# Nanobody against a putative tRNA methyltransferase: interface notes

The target is a putative tRNA (cytidine(34)-2'-O)-methyltransferase, and the chain used here may be one domain of it. Enzymes of this kind add a methyl group to a ribose at the wobble position of the tRNA anticodon. Every structure and every verdict on binding below comes from computational prediction, not from an experiment.

Target sequence: MALHVVLFQPEIPANTGNIARTCAATNTALHLIRPLGFSTDDKMLRRAGLDYWEFVNIHYYDSLDHFFQQNQNGDFYYITKFGKRYYTSYDFSDPSKEIFFIFGRETTGLPKELLAENEDRCLRIPMTENVRALNLSNTAAILVYEALRQQSFHGLS

The binder is a nanobody, numbered straight along the chain shown rather than by an antibody scheme.

Starting nanobody: QVKLEESGGGLVQAGGSLRLSCAASGRIFRIYSMGWFRQTPGKERELVAAIYLDDGSTHYADSVKGRFTISRDNAKSTVYLQMNSLKPEDTAVYYCAARRRYRPPGYWGPGTQVTVSS

In silico complex, binder last:
Amino acid sequence: MALHVVLFQPEIPANTGNIARTCAATNTALHLIRPLGFSTDDKMLRRAGLDYWEFVNIHYYDSLDHFFQQNQNGDFYYITKFGKRYYTSYDFSDPSKEIFFIFGRETTGLPKELLAENEDRCLRIPMTENVRALNLSNTAAILVYEALRQQSFHGLS
Amino acid sequence: QVKLEESGGGLVQAGGSLRLSCAASGRIFRIYSMGWFRQTPGKERELVAAIYLDDGSTHYADSVKGRFTISRDNAKSTVYLQMNSLKPEDTAVYYCAARRRYRPPGYWGPGTQVTVSS
Repeated sequence: MALHVVLFQPEIPANTGNIARTCAATNTALHLIRPLGFSTDDKMLRRAGLDYWEFVNIHYYDSLDHFFQQNQNGDFYYITKFGKRYYTSYDFSDPSKEIFFIFGRETTGLPKELLAENEDRCLRIPMTENVRALNLSNTAAILVYEALRQQSFHGLS
Repeated sequence: QVKLEESGGGLVQAGGSLRLSCAASGRIFRIYSMGWFRQTPGKERELVAAIYLDDGSTHYADSVKGRFTISRDNAKSTVYLQMNSLKPEDTAVYYCAARRRYRPPGYWGPGTQVTVSS
């Protein structure tokens, strides 16, 4: 079983740090597509509260195209408020699949062309009109744990 | 709707060179990048080199940097992999692959065997 969280050009180090903690707790791989809005120097990571970085299998990419070239066999899902389907609409229960949840920049989200090319795999988290969006780290945790729920939390206690 | 045909594989002694070619035909205007993957028995395919057809920029696996060069013809329908200073660990089936933008590789050739004897 392999779950993957992909952050496209993440901007806010505290969000990435909280996501890294979730990934460490769930044995989830973390993929970061450059440019990052923060330094990955050990000192700067510790200042940002990113204590779990060393426990996470972290991969870096120079572009979305580099990421797709490297991950030819993945099942990719794009988390966006523009998605036509709820995040619960797909089957994440097969432990032999490499499942990738892809999240955009905190300010501008994912590129429009990427979403247009992958409309059937764009998922949203339903919410009231009172807020424009959830914090990136919350959205990542929701997706990881929905997949884990479908897999009956295999390998976790 | 896109067909890829590799050629140029074979047997070569360590330290030697080979040049692989991959010809693309069909609806090639949809192709954003082409590249080479290799696979040894019991292992997953690994990326060797890629070239972007719009600007010619390239990417190489660390294991082949400085030894292999990917290039293309002017019509952007044929991609070449020049393999120099070959080592026994380069022995594999080499696959040409092509992809549309924002997608993993969707078009694959049948593969060509490269064997490097020690």

## The site

The nanobody sits over two helical stretches of the target and the loops and strand beside them. One stretch carries Leu64, Asp65, His66, Phe68, Gln69 and Gln70; the other carries Glu113, Leu114, Glu117 and Asn118. Phe76 lies on a nearby strand, and Gln72 in a loop. The surface is therefore mixed: acidic residues, a band of glutamines, and greasy patches around Leu64/Leu114 and Phe68/Phe76.

In the starting model, binder Tyr32 (CDR1) and Arg99 (CDR3) both engage target Asp65. Arg100 and Arg103 form salt bridges with Glu117. Tyr102 rests on Leu64, Glu113 and Leu114, while Pro104 covers Phe68, Gln72 and Phe76. From CDR2, Tyr52 lies on Asp65 and His59 reaches His66 and Gln70. This is the first template, the design each new variant is compared with.

## Step 1: Tyr32Trp, Arg99Lys, Pro104Leu

This step changes one CDR1 residue and two CDR3 residues. Bearing the three mutations, the binder is predicted to bind the target less strongly, so the template stays. In the template, Tyr32 hydrogen-bonds to Asp65, Arg99 pairs with the same acid, and Pro104 packs against Phe68, Gln72 and Phe76. The model does not place the new side chains reliably. One possible factor is that tryptophan lacks the tyrosine hydroxyl, but the three mutations cannot be separated.

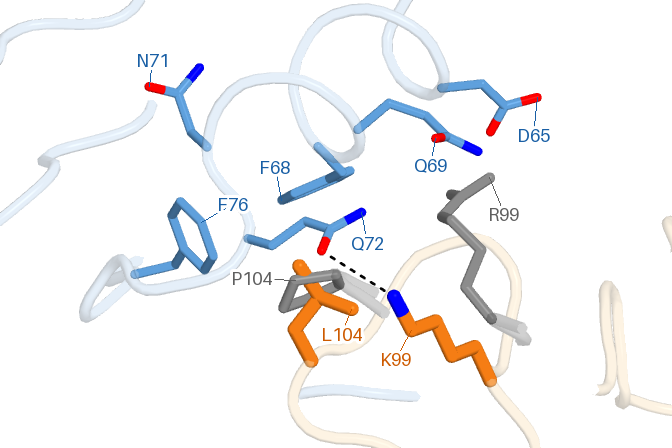
Close-up of Arg99Lys and Pro104Leu near target Asp65, Phe68, Gln69, Asn71, Gln72 and Phe76, with the old side chains gray, the new ones orange and the target's residues blue. In every panel, a dashed line is a polar contact in that particular model; the description keeps to bonds found in a majority of the models.

## Step 2: Arg101Trp, Tyr102Arg

Two neighbors in CDR3 change together. After Arg101Trp and Tyr102Arg, the predicted affinity for the target is lower, and the template is kept. Arg101 only grazes Asp65 and Glu117, whereas Tyr102 packs on Leu64, Glu113 and Leu114, and its backbone hydrogen-bonds to Asn118. The variant's own contacts are too uncertain to read. Arginine has no aromatic ring to set against the two leucines, which may be part of the cost.

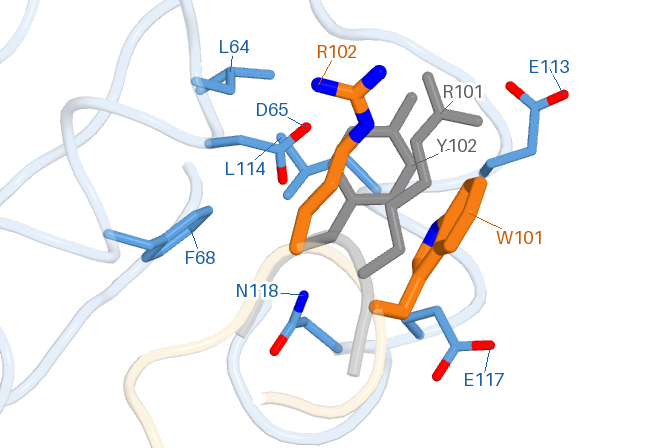
Close-up of Arg101Trp and Tyr102Arg, laid onto the earlier design's pose, near target Leu64, Asp65, Phe68, Glu113, Leu114, Glu117 and Asn118.

## Step 3: Arg99Phe, Pro105Thr

Here CDR3 exchanges a charge for a ring at 99 and a proline for a small polar residue at 105. The predicted interface is likely worse than the template's, and neither mutation is carried forward. Arg99 holds a salt bridge with Asp65, and Pro105 packs on Gln72. No dependable placement exists for the replacements. Phenylalanine cannot form the salt bridge, which may matter, though the threonine could equally be at fault.

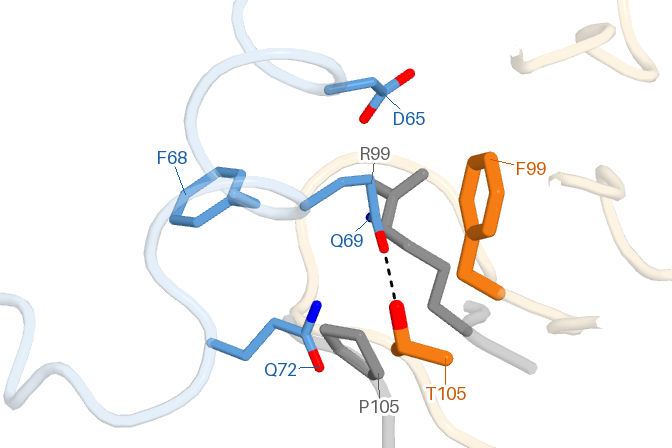
Close-up of Arg99Phe and Pro105Thr near target Asp65, Phe68, Gln69 and Gln72.

## Step 4: His59Ser, Arg101Asn, Arg103Ile

This step touches CDR2 once and CDR3 twice. With all three mutations the binder is predicted to bind less strongly, and the template does not change. His59 packs on His66 and hydrogen-bonds to Gln70; Arg101 makes only marginal contact; the Arg103 side chain forms both a salt bridge and a hydrogen bond with Glu117. How the variant sits is unclear. Serine is much smaller than histidine and probably covers less of His66, but no single mutation can be blamed.

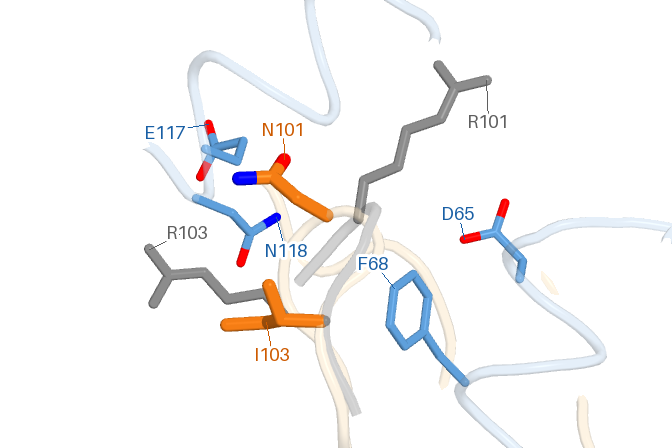
Close-up of Arg101Asn and Arg103Ile, laid onto the earlier design's pose, near target Asp65, Phe68, Glu117 and Asn118.

## Step 5: Phe29Ser, Tyr52Phe, Arg99Phe

One mutation falls in each CDR. After this trio, the predicted affinity for the target is higher, and all three mutations enter the template. Residue 29 has no steady contact with the target before or after. Phe52 still packs on Asp65, without the tyrosine hydroxyl. Residue 99 changes its role: the arginine's salt bridge with Asp65 gives way to phenylalanine packing on Gln69. His59 gains contact with Asp62 but loses its hydrogen bond to Gln70, and Tyr32 loses its hydrogen bond to Asp65. These contacts do not explain the gain, since several polar ones disappear.

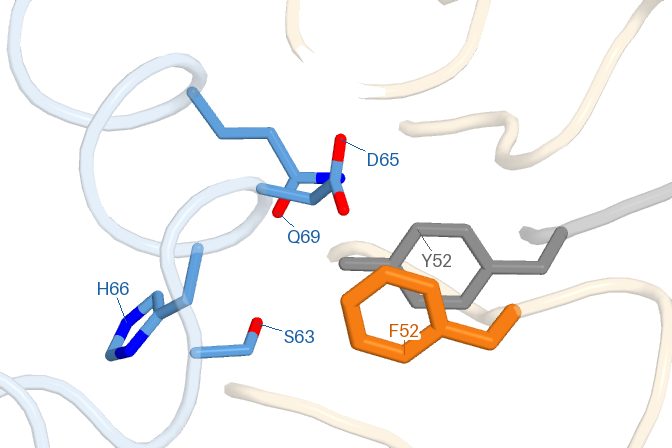
Close-up of Tyr52Phe near target Ser63, Asp65, His66 and Gln69.

## Step 6: Phe52Tyr, Phe99Arg

Both positions return to their starting residues while Ser29 stays. The predicted interface is likely worse than the template's, so Phe52 and Phe99 remain. Tyr52 packs on Asp65 much as phenylalanine does. Arg99 recovers its salt bridge with Asp65 and also packs on and hydrogen-bonds to Gln69. Elsewhere, Leu47 loses contact with Gln70, and His59 with Asp62. Those losses may outweigh the recovered charge pair. The comparison suggests that the two phenylalanines together account for at least part of the previous gain, without saying which matters more.

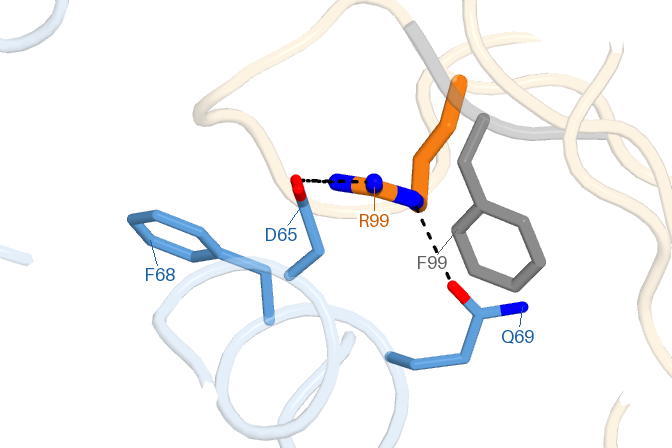
Close-up of Phe99Arg near target Asp65, Phe68 and Gln69.

## Step 7: Ala50His, Phe99Leu

A small CDR2 residue becomes larger, and the CDR3 ring becomes an aliphatic chain. Carrying both mutations, the binder is predicted to bind much less strongly, and the template holds. Ala50 lies at the edge of Gln69, and Phe99 packs on that same glutamine. The new arrangement is not modelled with confidence. Leucine lacks the flat ring of phenylalanine and may cover Gln69 less well, although histidine at 50 could also be responsible.

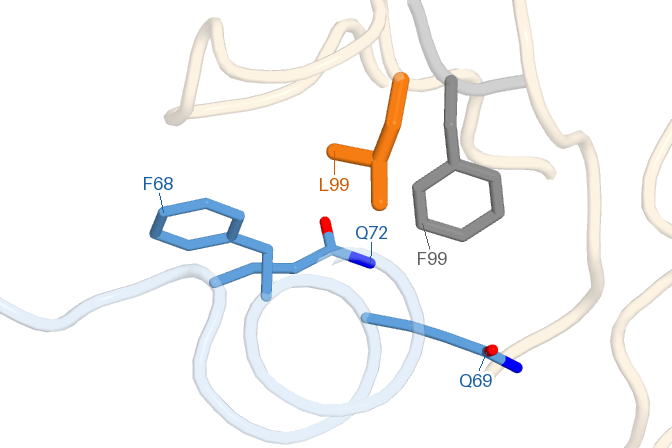
Close-up of Phe99Leu near target Phe68, Gln69 and Gln72.

## Step 8: Ser33Tyr, Arg100Leu

This pair joins a CDR1 change to a CDR3 change. After Ser33Tyr and Arg100Leu, the predicted affinity is much lower, and both mutations are dropped. Ser33 hydrogen-bonds to Gln69, while Arg100 has only slight contact with Asp65 in this template. The replacements have no trustworthy position. Tyrosine is far bulkier than serine and may not fit in the same space, but the loss of arginine's charge comes with it.

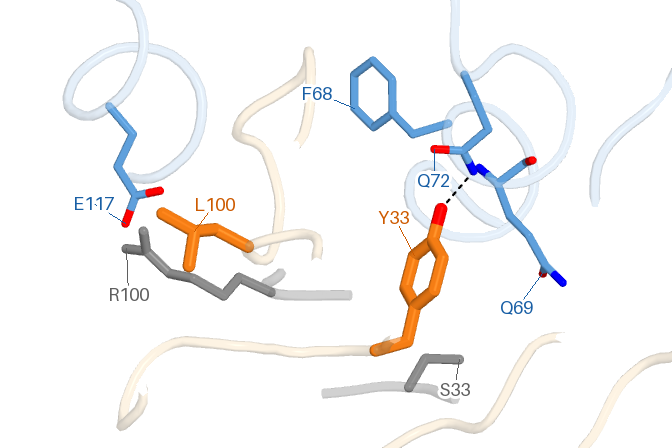
Close-up of Ser33Tyr and Arg100Leu near target Phe68, Gln69, Gln72 and Glu117.

## Step 9: Ala50Ser, Tyr102Leu, Arg103Glu

One subtle CDR2 change accompanies two larger ones in CDR3. The predicted interface is likely far worse than the template's, which carries on unchanged. Ala50 barely reaches Gln69. Tyr102 packs on Leu64, Pro111, Glu113 and Leu114, with a backbone hydrogen bond to Asp65, and Arg103 has a salt bridge with Glu117. The variant's contacts cannot be read with confidence. Glutamate at 103 would bring a negative charge toward Glu117, so repulsion is a plausible contributor.

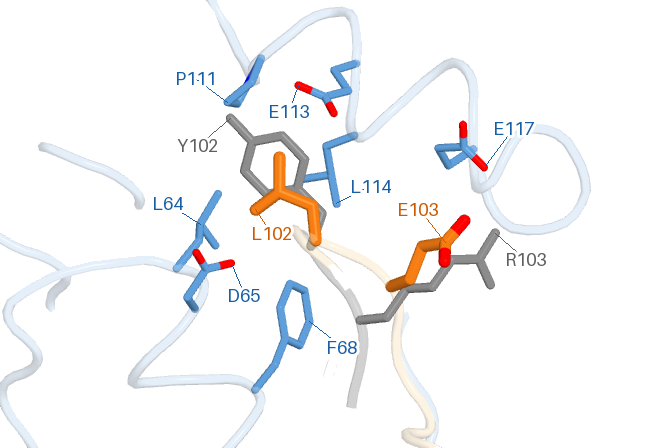
Close-up of Tyr102Leu and Arg103Glu near target Leu64, Asp65, Phe68, Pro111, Glu113, Leu114 and Glu117.

## Step 10: Met34Val, Arg103His

A CDR1 residue with no steady target contact changes alongside Arg103 in CDR3. Bearing both mutations, the binder is predicted to bind the target much more strongly, and both join the template. Val34 comes just within reach of Gln69. His103 gives up the salt bridge with Glu117 and keeps only light contact with Glu117 and Asp65. Phe52 now packs on His66 as well. The direct contacts do not account for so large a gain, and the two mutations are never tested apart.

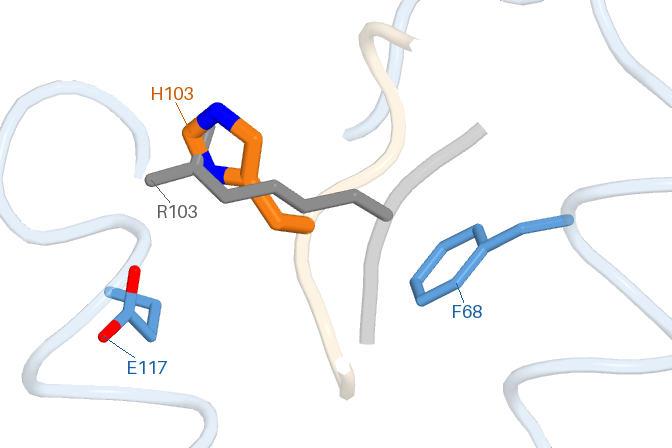
Close-up of Arg103His near target Phe68 and Glu117.

## Step 11: Ala50Phe, Phe52Tyr

Two nearby CDR2 positions change: one gains a large ring, the other a hydroxyl. After these mutations, the predicted affinity is much lower, so Ala50 and Phe52 stay. Phe50 packs on His66 and Gln69, and Tyr52 hydrogen-bonds to Ser63. In exchange, residue 52 no longer packs on Asp65 and His66, and Leu47 loses Gln69. Putting phenylalanine in alanine's place may crowd its neighbors out of their packing.

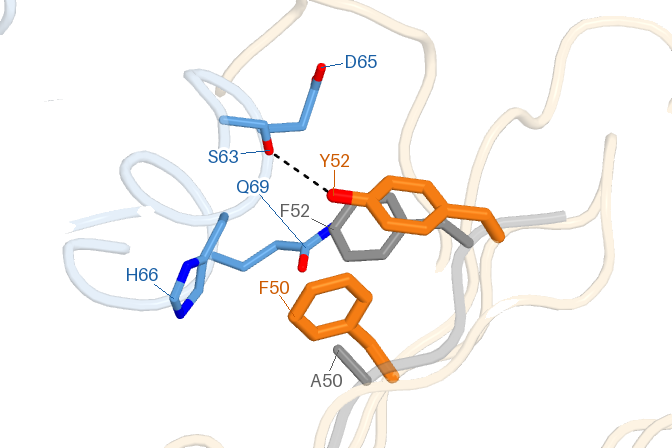
Close-up of Ala50Phe and Phe52Tyr near target Ser63, Asp65, His66 and Gln69.

## Step 12: Arg30Lys, Phe52Leu, Tyr102Val

Each CDR receives one mutation. The predicted interface is likely far worse than the template's, and none of the three is kept. Arg30 holds a salt bridge with Glu117, Phe52 packs on Asp65 and His66, and Tyr102 covers Leu64, Pro111, Glu113 and Leu114. The model leaves the replacements unresolved. Valine is much smaller than tyrosine and probably leaves part of that patch uncovered, though the other two changes may contribute.

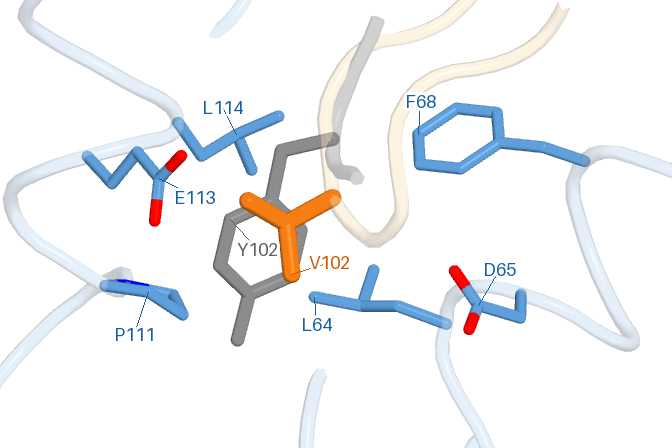
Close-up of Tyr102Val near target Leu64, Asp65, Phe68, Pro111, Glu113 and Leu114.

## Step 13: Arg30Ile, Pro105Gln

A charged CDR1 residue becomes greasy, and a CDR3 proline becomes polar. With this pair, the binder is predicted to bind more strongly, and both mutations pass into the template. Arg30 gives up its salt bridge with Glu117, and Ile30 has no steady contact in its place. Residue 105 touches nothing consistently before or after. The contacts offer no explanation for the gain, nor do they show which mutation brings it.

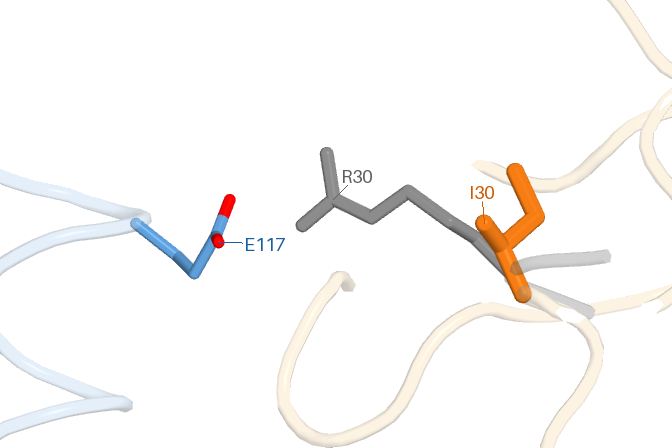
Close-up of Arg30Ile near target Glu117.

## Step 14: His59Asp, Arg100Ile, Arg101Lys

This step alters CDR2 once and two adjacent arginines in CDR3. After the three mutations, the predicted affinity is much lower, and the template survives intact. His59 packs on Asp62 and His66, Arg100 now forms a salt bridge with Glu117, and Arg101 sits at the fringe near Asp65. The variant's pose is not dependable. Isoleucine has no charge with which to hold Glu117, a likely part of the loss, but the effects remain entangled.

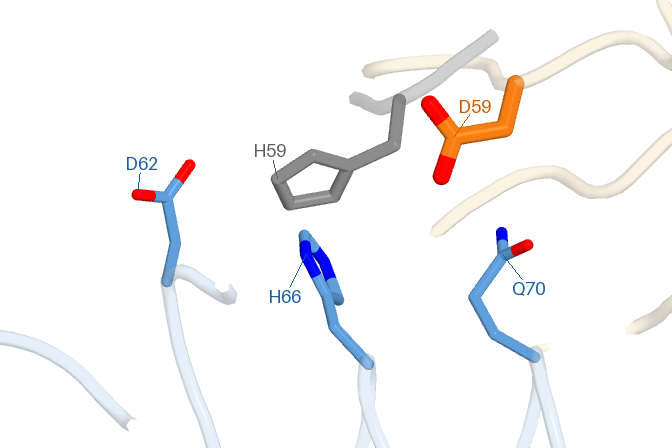
Close-up of His59Asp near target Asp62, His66 and Gln70.

## Step 15: Tyr32Leu, Arg101Leu

Leucine replaces a CDR1 tyrosine and a CDR3 arginine. The predicted interface is likely worse than the template's, so both original residues stay. Leu32 still packs on Asp65, and Leu101 lies loosely near Asp65 and Glu113. Little changes in the contacts themselves. What does change is polarity: uncharged, greasy leucines are probably poorer company for these acids.

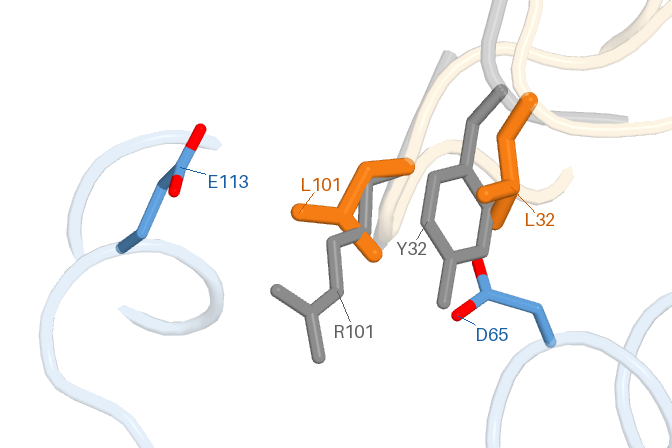
Close-up of Tyr32Leu and Arg101Leu near target Asp65 and Glu113.

## Step 16: Phe52Leu, Tyr102Trp

CDR2 loses a ring while CDR3 takes a larger one. Bearing both mutations, the binder is predicted to bind much less strongly, and the template stands. Leu52 keeps His66 but loses Asp65. Trp102 still packs on Leu64, Pro111 and Leu114, yet loses Glu113 and the backbone hydrogen bond to Asn118. Ser57 and His59 pick up new hydrogen bonds, to His66 and Gln70 respectively, while His59 leaves Asp62. Tryptophan's extra bulk may disturb the fit that tyrosine has.

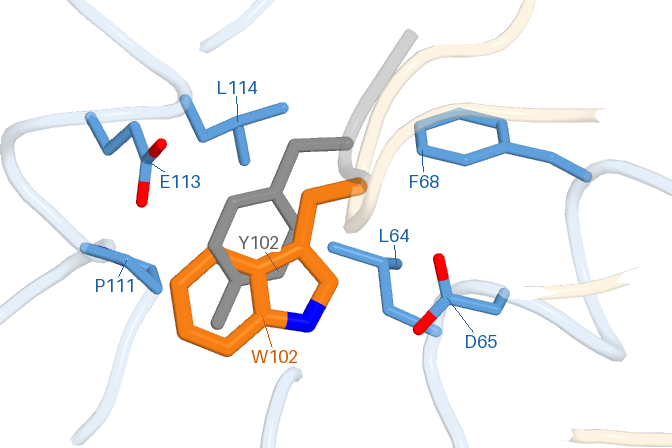
Close-up of Tyr102Trp near target Leu64, Asp65, Phe68, Pro111, Glu113 and Leu114.

## The best design

The best design is the template from step 13. It carries Phe29Ser, Arg30Ile, Met34Val, Tyr52Phe, Arg99Phe, Arg103His and Pro105Gln, and is predicted to bind far better than the starting nanobody.

Final nanobody: QVKLEESGGGLVQAGGSLRLSCAASGRISIIYSVGWFRQTPGKERELVAAIFLDDGSTHYADSVKGRFTISRDNAKSTVYLQMNSLKPEDTAVYYCAAFRRYHPQGYWGPGTQVTVSS

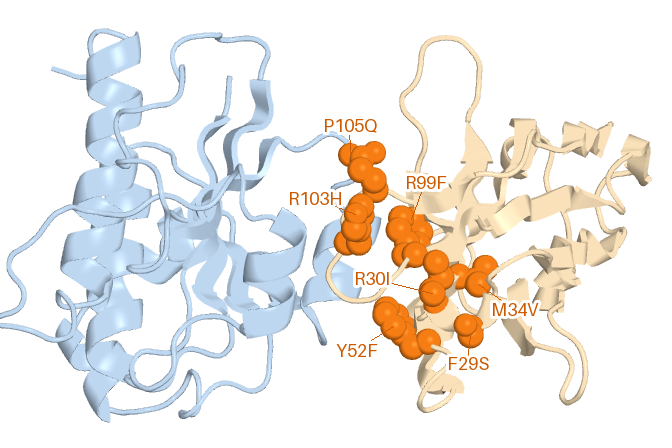
The whole final complex, with the target pale blue, the binder pale orange and the side chains that differ from the start shown as orange spheres.

## What this target wants from a binder

The predictions favor a tyrosine at 102, set against Leu64, Pro111, Glu113 and Leu114. Arginine, leucine, valine and tryptophan all fare worse there, though always alongside other mutations. Phenylalanine is favored at 52, over Asp65 and His66, and at 99, over Gln69 and Gln72. The support at 99 is conditional, because the same residue does worse when paired with Pro105Thr.

Charge seems to help selectively. Arg100 pairs with Glu117, and both uncharged replacements accompany large losses. Yet the arginines at 30 and 103 are replaced in steps that improve the prediction, so a salt bridge to Glu117 is not valuable everywhere. Glutamate at 103 looks unwise so near that acid.

The smaller contacts deserve care too. Small residues are favored at 33, where serine hydrogen-bonds to Gln69, and at 50, where every larger replacement comes with a large loss. Histidine at 59, against Asp62 and His66, does better than serine or aspartate, and Tyr32 better than tryptophan or leucine, again in combined tests. Pro104 packs on Phe68 and Phe76, and its one tested replacement, leucine, is part of a losing set.

Finally, some of the predicted gains come with few new contacts, or with contacts lost. A contact list is a useful guide to what to protect here, but a poor guide to everything that might improve.